Nanobody substitutions against a Clostridium HypC family chaperone

The surface this nanobody covers is a patch of strands and loops on its target, a HypC/HybG/HupF family hydrogenase formation chaperone from Clostridium. Two phenylalanines and a leucine give the patch a hydrophobic character, while a lysine, an arginine and an aspartate add charge. Every structure and every effect on binding described here is predicted by computation, not measured.

Target sequence: MCLGVPLKVIKIHGKEAVGEINNITKKIRIDFVPNVQIGDFVMVHAGFALDVMEKEDANETIDILNQVMEKENEL

Starting nanobody: QVQLQESGGGLVQPGGSLRLSCAASGDVSSIEAMGWYRQSPGKQRELVATIASDGSTFHVYSVKGRFTISRENAKNAWYLQMNSLKPEDTGVYYCHAALRYEPSSWGQGTQVTVSS

Computed backbone of the complex, before any changes:
């Protein structure tokens, strides 16, 4: 089971884009979400954006991921 | 250049099963991921499932546990096994290849109708 990572799309070039979470950028593929626009949040799995998320849902997911990462650093 | 051809659609009763196939020809080695989409009447085309070249899969929530995407490397074919079909699964199903260096490629679509 793979948990997708939400990223905010900040640049788009052809079938590639740059997504950002917590000031970290990642190159992603947008082949499966061709209508995505800069500013959208996308769920990313295996380097591919798979779905465009509502902003509120993306922010909740980011909050959960931050809590998990903070807990693992404490362990 | 990659050409995709879907097959396996049809009319089935609720609770039934279908297996869709996506046959690829051309520069198949350039395919980095394959996705299945569907377009229901009056709705936009939506992603259903994906499989990446490393074998990892993703299924949207509405089909998880009922649909399974897979690949058969020897035949350059991808499959969507659809079980426990519901009327809301009705639509045209497309395969969509994410290519390494080229624009993505789409199939022509295959109709799936789930009706009692």
């Amino acid at each position: 089971m793979c948990l997708g990572v939400p990223l905010k799309v900040i640049k788009i070039h052809g079938k590639e884009a740059v997504g950002e979470i917590n000031n970290i950028t990642k190159k992603i593929r947008i082949d499966f979400v061709p209508n995505v626009q800069i500013g959208d949040f996308v769920m990313v799995h295996a380097g591919f954006a798979l779905d465009v998320m509502e902003k509120e849902d993306a922010n909740e997911t980011i909050d959960i991921l931050n809590q998990v990462m903070e807990k693992e650093n404490e362990l | 250049q990659v050409q995709l051809q879907e097959s396996g659609g049809g009319l089935v009763q609720p609770g039934g099963s279908l297996r869709l196939s996506c046959a690829a020809s051309g520069d198949v080695s350039s395919i980095e991921a394959m996705g299945w989409y569907r377009q229901s009447p009056g709705k936009q085309r939506e992603l259903v499932a994906t499989i990446a070249s490393d074998g990892s899969t993703f299924h949207v929530y509405s089909v998880k546990g009922r649909f399974t995407i897979s690949r058969e490397n020897a035949k350059n074919a991808w499959y969507l096994q659809m079980n426990s079909l519901k009327p809301e699964d009705t639509g045209v199903y497309y395969c969509h290849a994410a290519l390494r260096y080229e624009p993505s490629s789409w199939g022509q679509g295959t109709q799936v109708t789930v009706s009692s």

Residues are numbered sequentially along each chain, not by an antibody scheme. The binder starts out meeting the target with its three variable loops, CDR1, CDR2 and CDR3, and with its framework residues Tyr37 and Leu47. Each variant is compared with the parent, meaning the best design so far, and its substitutions carry forward only if it becomes the new parent.

1. Problem: Binder Phe58, in CDR2, rests against target Leu50. What happens with tryptophan in place of Phe58? Solution: The result is a predicted gain, and this variant becomes the parent. Trp58 keeps the contact with Leu50, and binder Leu47 now also meets target Phe32. The larger ring may cover the hydrophobic surface more fully.

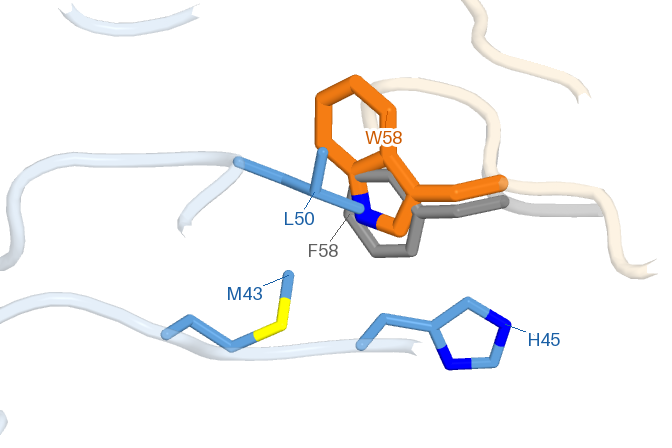
Tryptophan (orange) in place of binder Phe58 (gray), with target Met43, His45 and Leu50 in blue. Only one of the repeated predictions is pictured each time, with dashes for its possible hydrogen bonds; only those that persist from model to model count as bonds in the text.

2. Problem: Binder Gly35 in CDR1 grazes target Phe32, while in CDR3 Arg100 grazes target Lys15 and Arg29, and Ser104 target Asp31. What follows from asparagine in place of Gly35, leucine in place of Arg100 and asparagine in place of Ser104? Solution: The predicted loss is large, so the parent stays. The variant cannot be placed reliably on the target. Asparagine may not fit where glycine has no side chain, but no single substitution can be blamed.

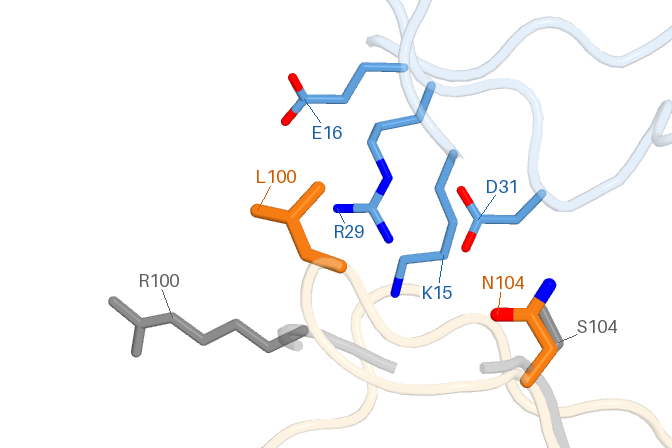
Leucine in place of Arg100 and asparagine in place of Ser104, overlaid on the parent's pose, with target Lys15, Glu16, Arg29 and Asp31.

3. Problem: Binder Arg100 has only marginal contact with target Lys15 and Arg29. What does glutamine in place of Arg100 do alone? Solution: Predicted binding is about the same, and the parent is kept. Gln100 makes a backbone hydrogen bond with Lys15. The arginine's positive charge appears to contribute little beside two target residues that are also positive.

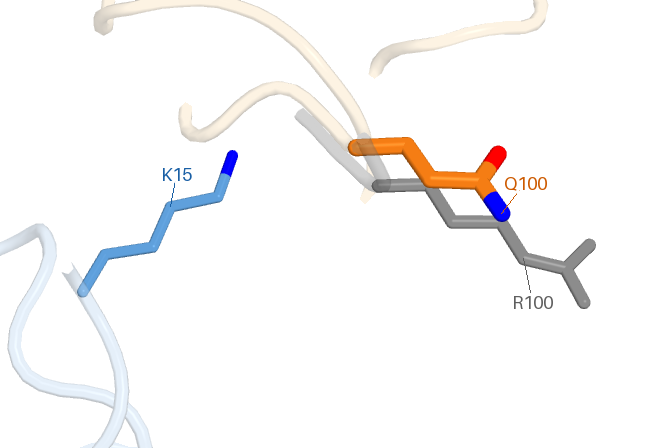
Glutamine in place of Arg100, with target Lys15.

4. Problem: Binder Ala33, in CDR1, sits against the rings of target Phe32 and Phe48. How does proline in place of Ala33 fare? Solution: It is predicted to impair binding and is dropped. No dependable bound arrangement emerges. Proline restricts the backbone and lacks an amide hydrogen, either of which could distort this close contact.

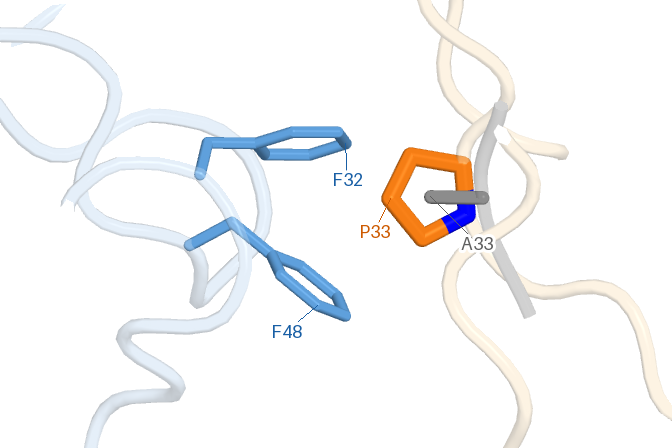
Proline in place of Ala33, with target Phe32 and Phe48.

5. Problem: Binder Tyr101, in CDR3, just brushes target Lys15. What is the effect of asparagine in place of Tyr101? Solution: The variant is level with the parent by the score and is not adopted. Asn101 has the same faint contact, suggesting that the aromatic ring does little for the interface.

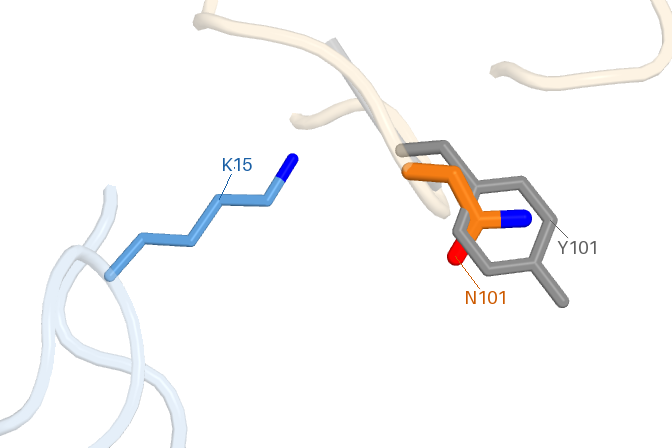
Asparagine in place of Tyr101, with target Lys15.

6. Problem: Binder Glu32, in CDR1, forms a salt bridge with target Arg29. Binder Arg100 lightly touches target Lys15 and Arg29, and binder Tyr101 brushes that lysine. What comes of arginine in place of Glu32, lysine in place of Arg100 and arginine in place of Tyr101? Solution: This variant is inferior by the score, and the parent stands. Its position on the target is uncertain. Turning a salt bridge into a pair of positive charges is a plausible cause, although that substitution is not tested alone.

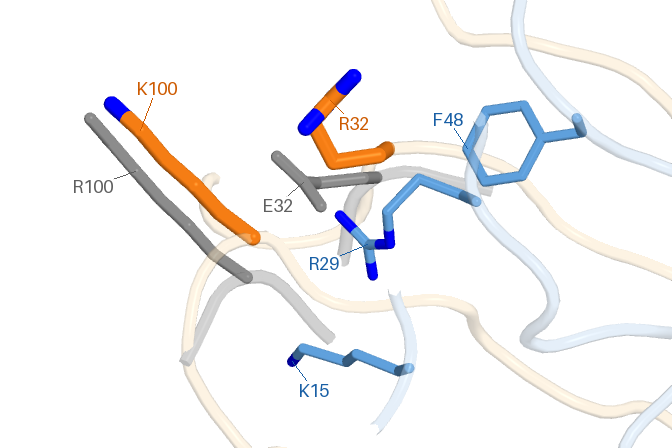
Arginine in place of Glu32 and lysine in place of Arg100, with target Lys15, Arg29 and Phe48.

7. Problem: Binder Ser56, in CDR2, skims target His45 and Ala46. How does arginine in place of Ser56 compare? Solution: No clear change in binding is predicted, so serine stays. Arg56 lies more fully against Ala46, but the cost of ordering a long, flexible side chain may offset that contact.

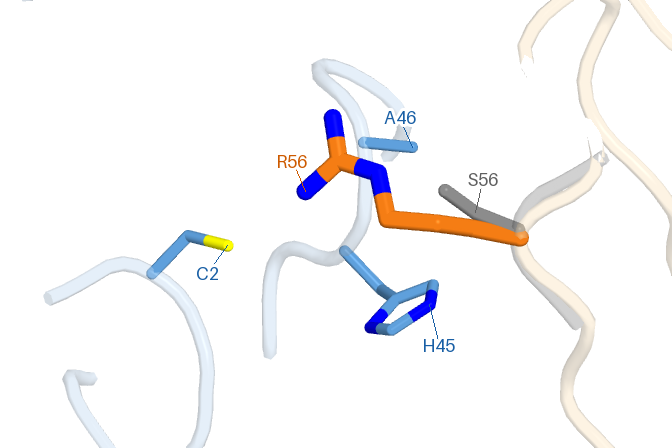
Arginine in place of Ser56, with target Cys2, His45 and Ala46.

8. Problem: Binder Tyr101 only just reaches target Lys15. What happens with phenylalanine in place of Tyr101, which removes the hydroxyl group? Solution: Predicted binding holds steady, and the parent remains. Phe101 touches Lys15 just as lightly, so the hydroxyl seems dispensable.

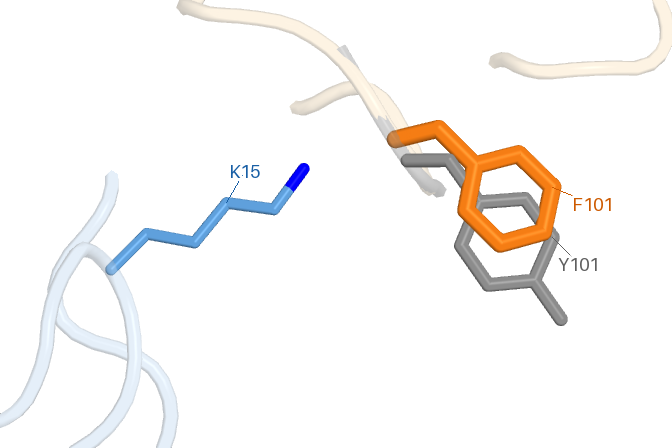
Phenylalanine in place of Tyr101, with target Lys15.

9. Problem: Binder Glu102, in CDR3, has a backbone hydrogen bond with target Lys15. What does aspartate in place of Glu102 do? Solution: The two designs are about equal by the score, and glutamate is retained. The shorter Asp102 loses the bond and only grazes Lys15. Either that bond is worth little, or keeping a negative charge near the lysine is enough.

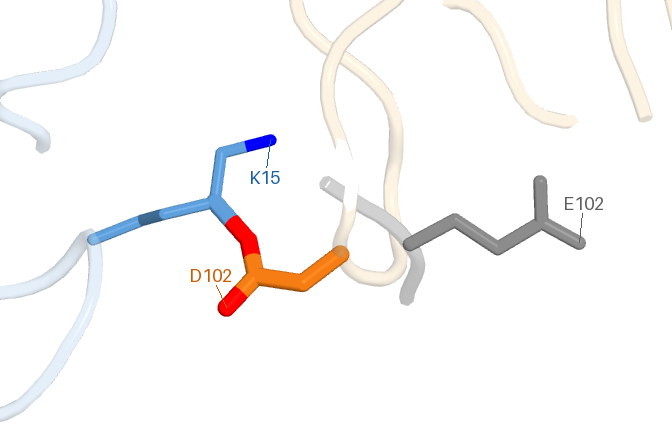
Aspartate in place of Glu102, with target Lys15.

10. Problem: Binder Met34 in CDR1 brushes target Phe32. In CDR3, Ala98 nestles against target Asp31, Phe32 and Phe48, and binder Leu99 has backbone hydrogen bonds with target Lys15 and Arg29. What results from isoleucine in place of Met34, methionine in place of Ala98 and glutamine in place of Leu99? Solution: Together they are predicted to impair binding greatly and are discarded. The modelled complex is too uncertain to show new contacts. Methionine may overfill the space that holds Ala98, though the other substitutions could also contribute.

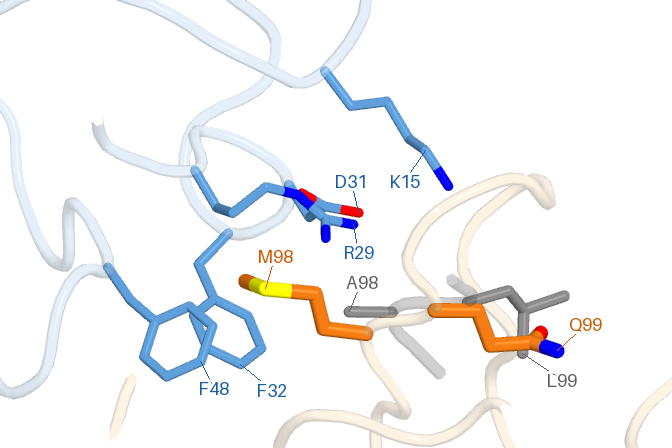
Methionine in place of Ala98 and glutamine in place of Leu99, with target Lys15, Arg29, Asp31, Phe32 and Phe48.

11. Problem: Binder Ala52, in CDR2, makes slight contact with target Ala46. How does valine in place of Ala52 fare? Solution: There is neither a clear predicted gain nor a loss, and the parent is kept. Val52 presses against target Ala46 and Phe48. The contacts do not explain why this added hydrophobic packing brings no benefit.

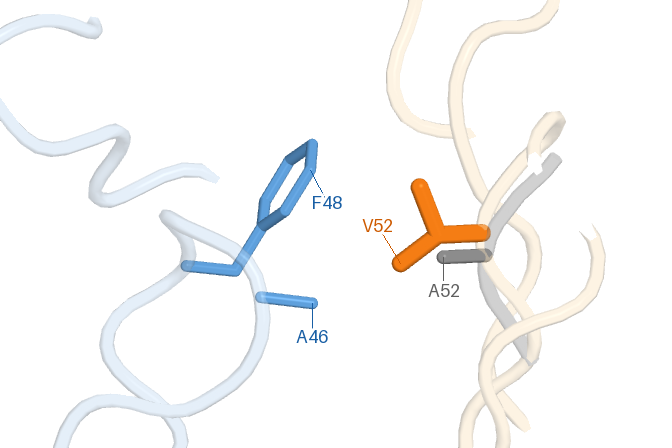
Valine in place of Ala52, with target Ala46 and Phe48.

12. Problem: Binder Tyr101 grazes the positively charged target Lys15. What follows from lysine in place of Tyr101? Solution: Predicted binding is essentially unchanged, so tyrosine stays. Lys101 also grazes Lys15, and the two flexible side chains can probably keep their like charges apart in the solvent.

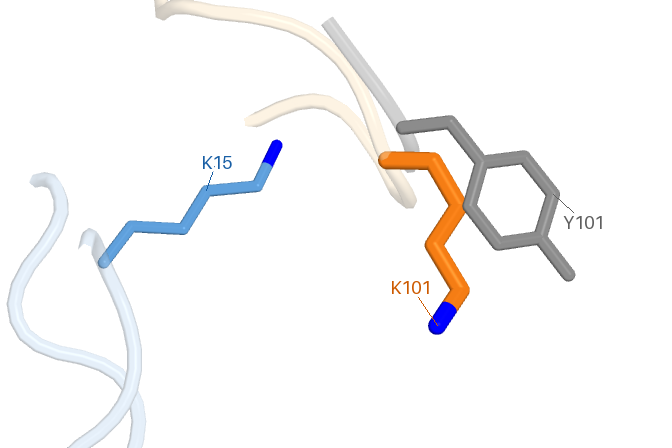
Lysine in place of Tyr101, with target Lys15.

13. Problem: Binder Ala33 contacts target Phe32 and Phe48. In CDR2, Thr50 lies against target Phe32 and Leu50, and binder Thr57 has a backbone hydrogen bond with target His45. What happens with tyrosine in place of Ala33, valine in place of Thr50 and tyrosine in place of Thr57? Solution: The variant is far inferior by the score and is set aside. It has no trustworthy placement on the target. A tyrosine at binder position 33 could crowd the target's phenylalanines, but the three effects cannot be separated.

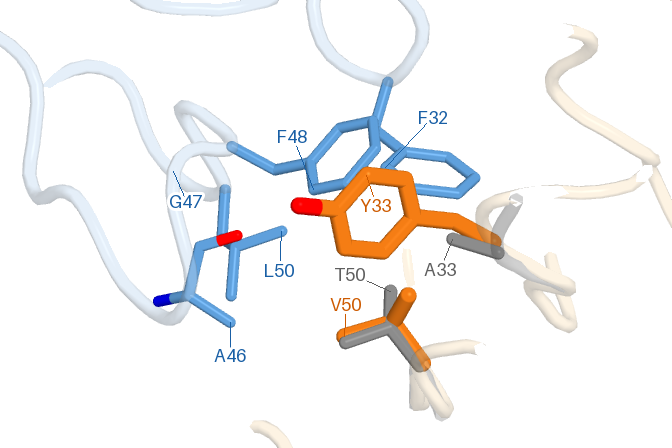
Tyrosine in place of Ala33 and valine in place of Thr50, overlaid on the parent's pose, with target Phe32, Ala46, Gly47, Phe48 and Leu50.

14. Problem: Binder Trp58 leans on target Leu50. What is the effect of asparagine in place of Trp58? Solution: A predicted loss follows, and the parent keeps tryptophan. How the variant sits on the target is unclear. A small polar amide probably cannot cover the leucine as either aromatic side chain does.

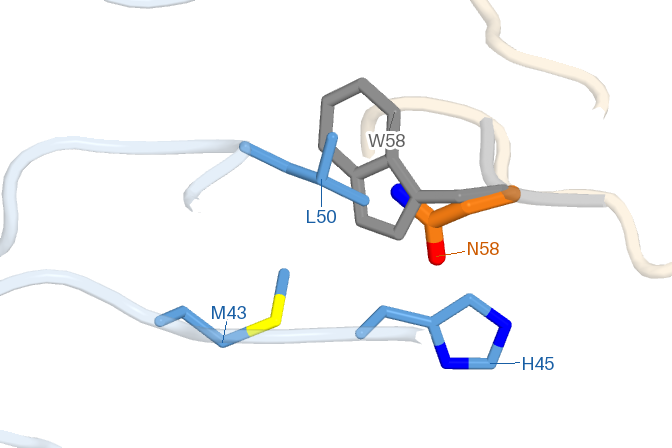
Asparagine in place of Trp58, overlaid on the parent's pose, with target Met43, His45 and Leu50.

15. Problem: Binder Thr50 touches target Phe32 and Leu50. What does phenylalanine in place of Thr50 do? Solution: It is predicted to improve binding greatly, and this variant, which also carries Trp58, becomes the parent. Binder Phe50 keeps both contacts and extends to target Ala46 and Phe48. The ring likely fills hydrophobic space that the small, partly polar threonine leaves open.

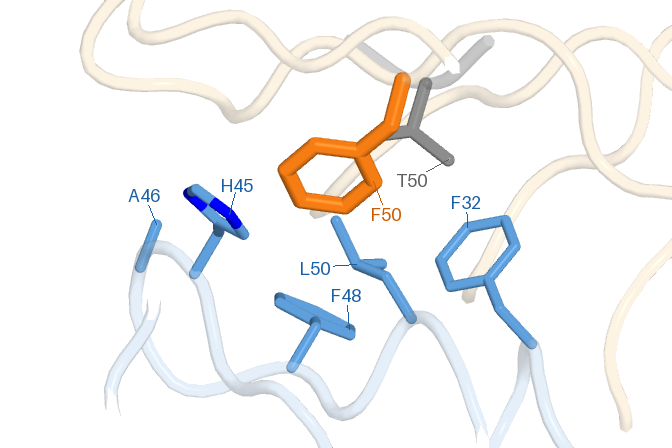
Phenylalanine in place of Thr50, with target Phe32, His45, Ala46, Phe48 and Leu50.

16. Problem: In the new parent, Tyr101 still skims target Lys15. How does aspartate in place of Tyr101 compare? Solution: The variant roughly ties by the score and is not carried forward. Despite its complementary charge, Asp101 has only glancing contact with Lys15, apparently too little for a useful salt bridge.

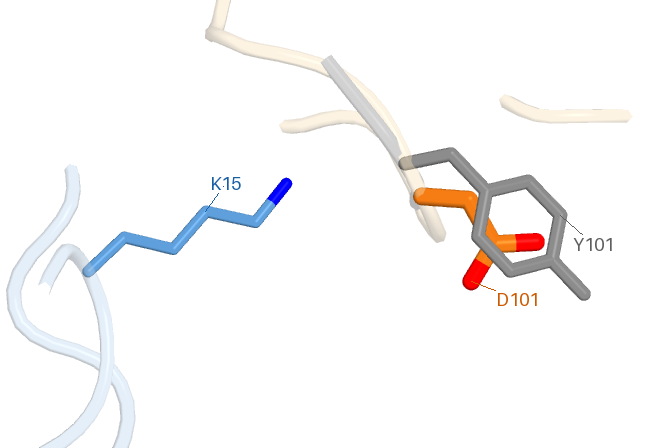
Aspartate in place of Tyr101, with target Lys15.

17. Problem: Binder Trp58 now rests on target His45 and Leu50. In CDR3, His96 lies against target Phe32, and binder Ser104 brushes target Asp31. What comes of phenylalanine in place of Trp58, glycine in place of His96 and alanine in place of Ser104? Solution: The variant is superior by the score and becomes the parent. Phe58 contacts target Gly4, Met43, His45 and Leu50. Binder Gly96 hardly reaches target Phe32, while binder Ala104 settles against target Asp31. In the framework, Tyr37 moves its hydrogen bond from the backbone of target Phe32 to that of target Leu50. Binder Leu47 leaves target Phe32 and gains packing and a backbone hydrogen bond with target Asp51. The three smaller residues may let the binder reseat itself, but none can be credited alone.

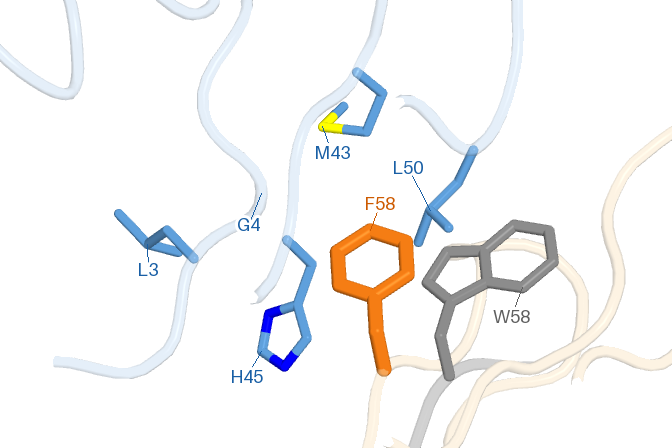
Phenylalanine in place of Trp58, with target Leu3, Gly4, Met43, His45 and Leu50.

18. Problem: Binder Tyr101 retains its faint contact with target Lys15. What does lysine in place of Tyr101 do in this parent? Solution: Predicted binding is about the same, and the parent stands. Lys101 only brushes Lys15, and elsewhere binder Lys64 gains a contact with target Cys2. Position 101 again seems too peripheral to matter.

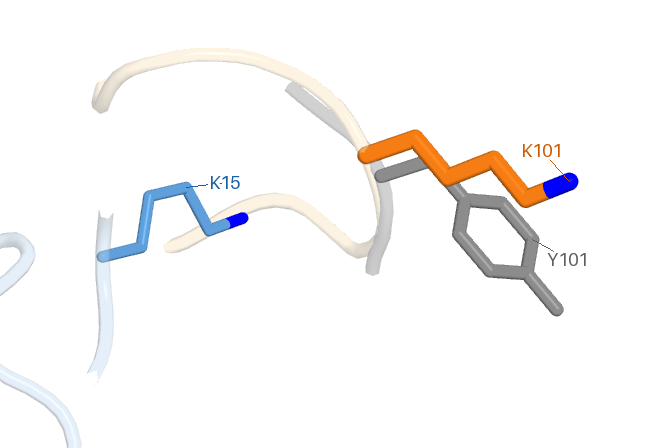
Lysine in place of Tyr101, shown with target Lys15.

The best design overall is variant 17, a large predicted gain over the start, with an interface modelled at moderate confidence. It carries phenylalanine in place of Thr50, glycine in place of His96 and alanine in place of Ser104. Position 58 is back to its original phenylalanine.

Final nanobody: QVQLQESGGGLVQPGGSLRLSCAASGDVSSIEAMGWYRQSPGKQRELVAFIASDGSTFHVYSVKGRFTISRENAKNAWYLQMNSLKPEDTGVYYCGAALRYEPASWGQGTQVTVSS

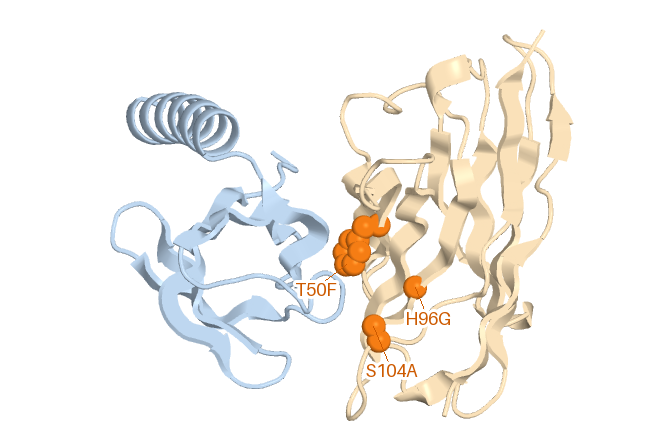
The whole final complex, with the target pale blue, the binder pale orange and the side chains that differ from the start as orange spheres.

The predictions favor, above all, aromatic cover for the target's hydrophobic patch around Phe32, Phe48 and Leu50. Phenylalanine at binder position 50 gives the clearest predicted gain from a single substitution. Binder position 58 also favors a ring: tryptophan is superior by the score in the starting design, while phenylalanine serves in the final one. Small residues accompany these rings, with alanine at binder positions 33, 98 and 104 and glycine at 96, although the evidence for the last three comes only from combined substitutions.

Around this patch, the favored design keeps the salt bridge from binder Glu32 to target Arg29 and backbone hydrogen bonds between CDR3 and target Lys15 and Arg29. The framework takes part too, with Tyr37 and Trp106 against target Phe32, and binder Leu47 against target Leu50 and Asp51. The single substitutions tried at binder positions 52, 56, 100, 101 and 102 leave predicted binding about the same, even when they add a contact.

The predictions argue against proline at binder position 33 and a small polar residue such as asparagine at 58. Less certainly, because these changes come only in groups, they also argue against a positive charge at binder position 32 and bulkier side chains at 33, 35 and 98.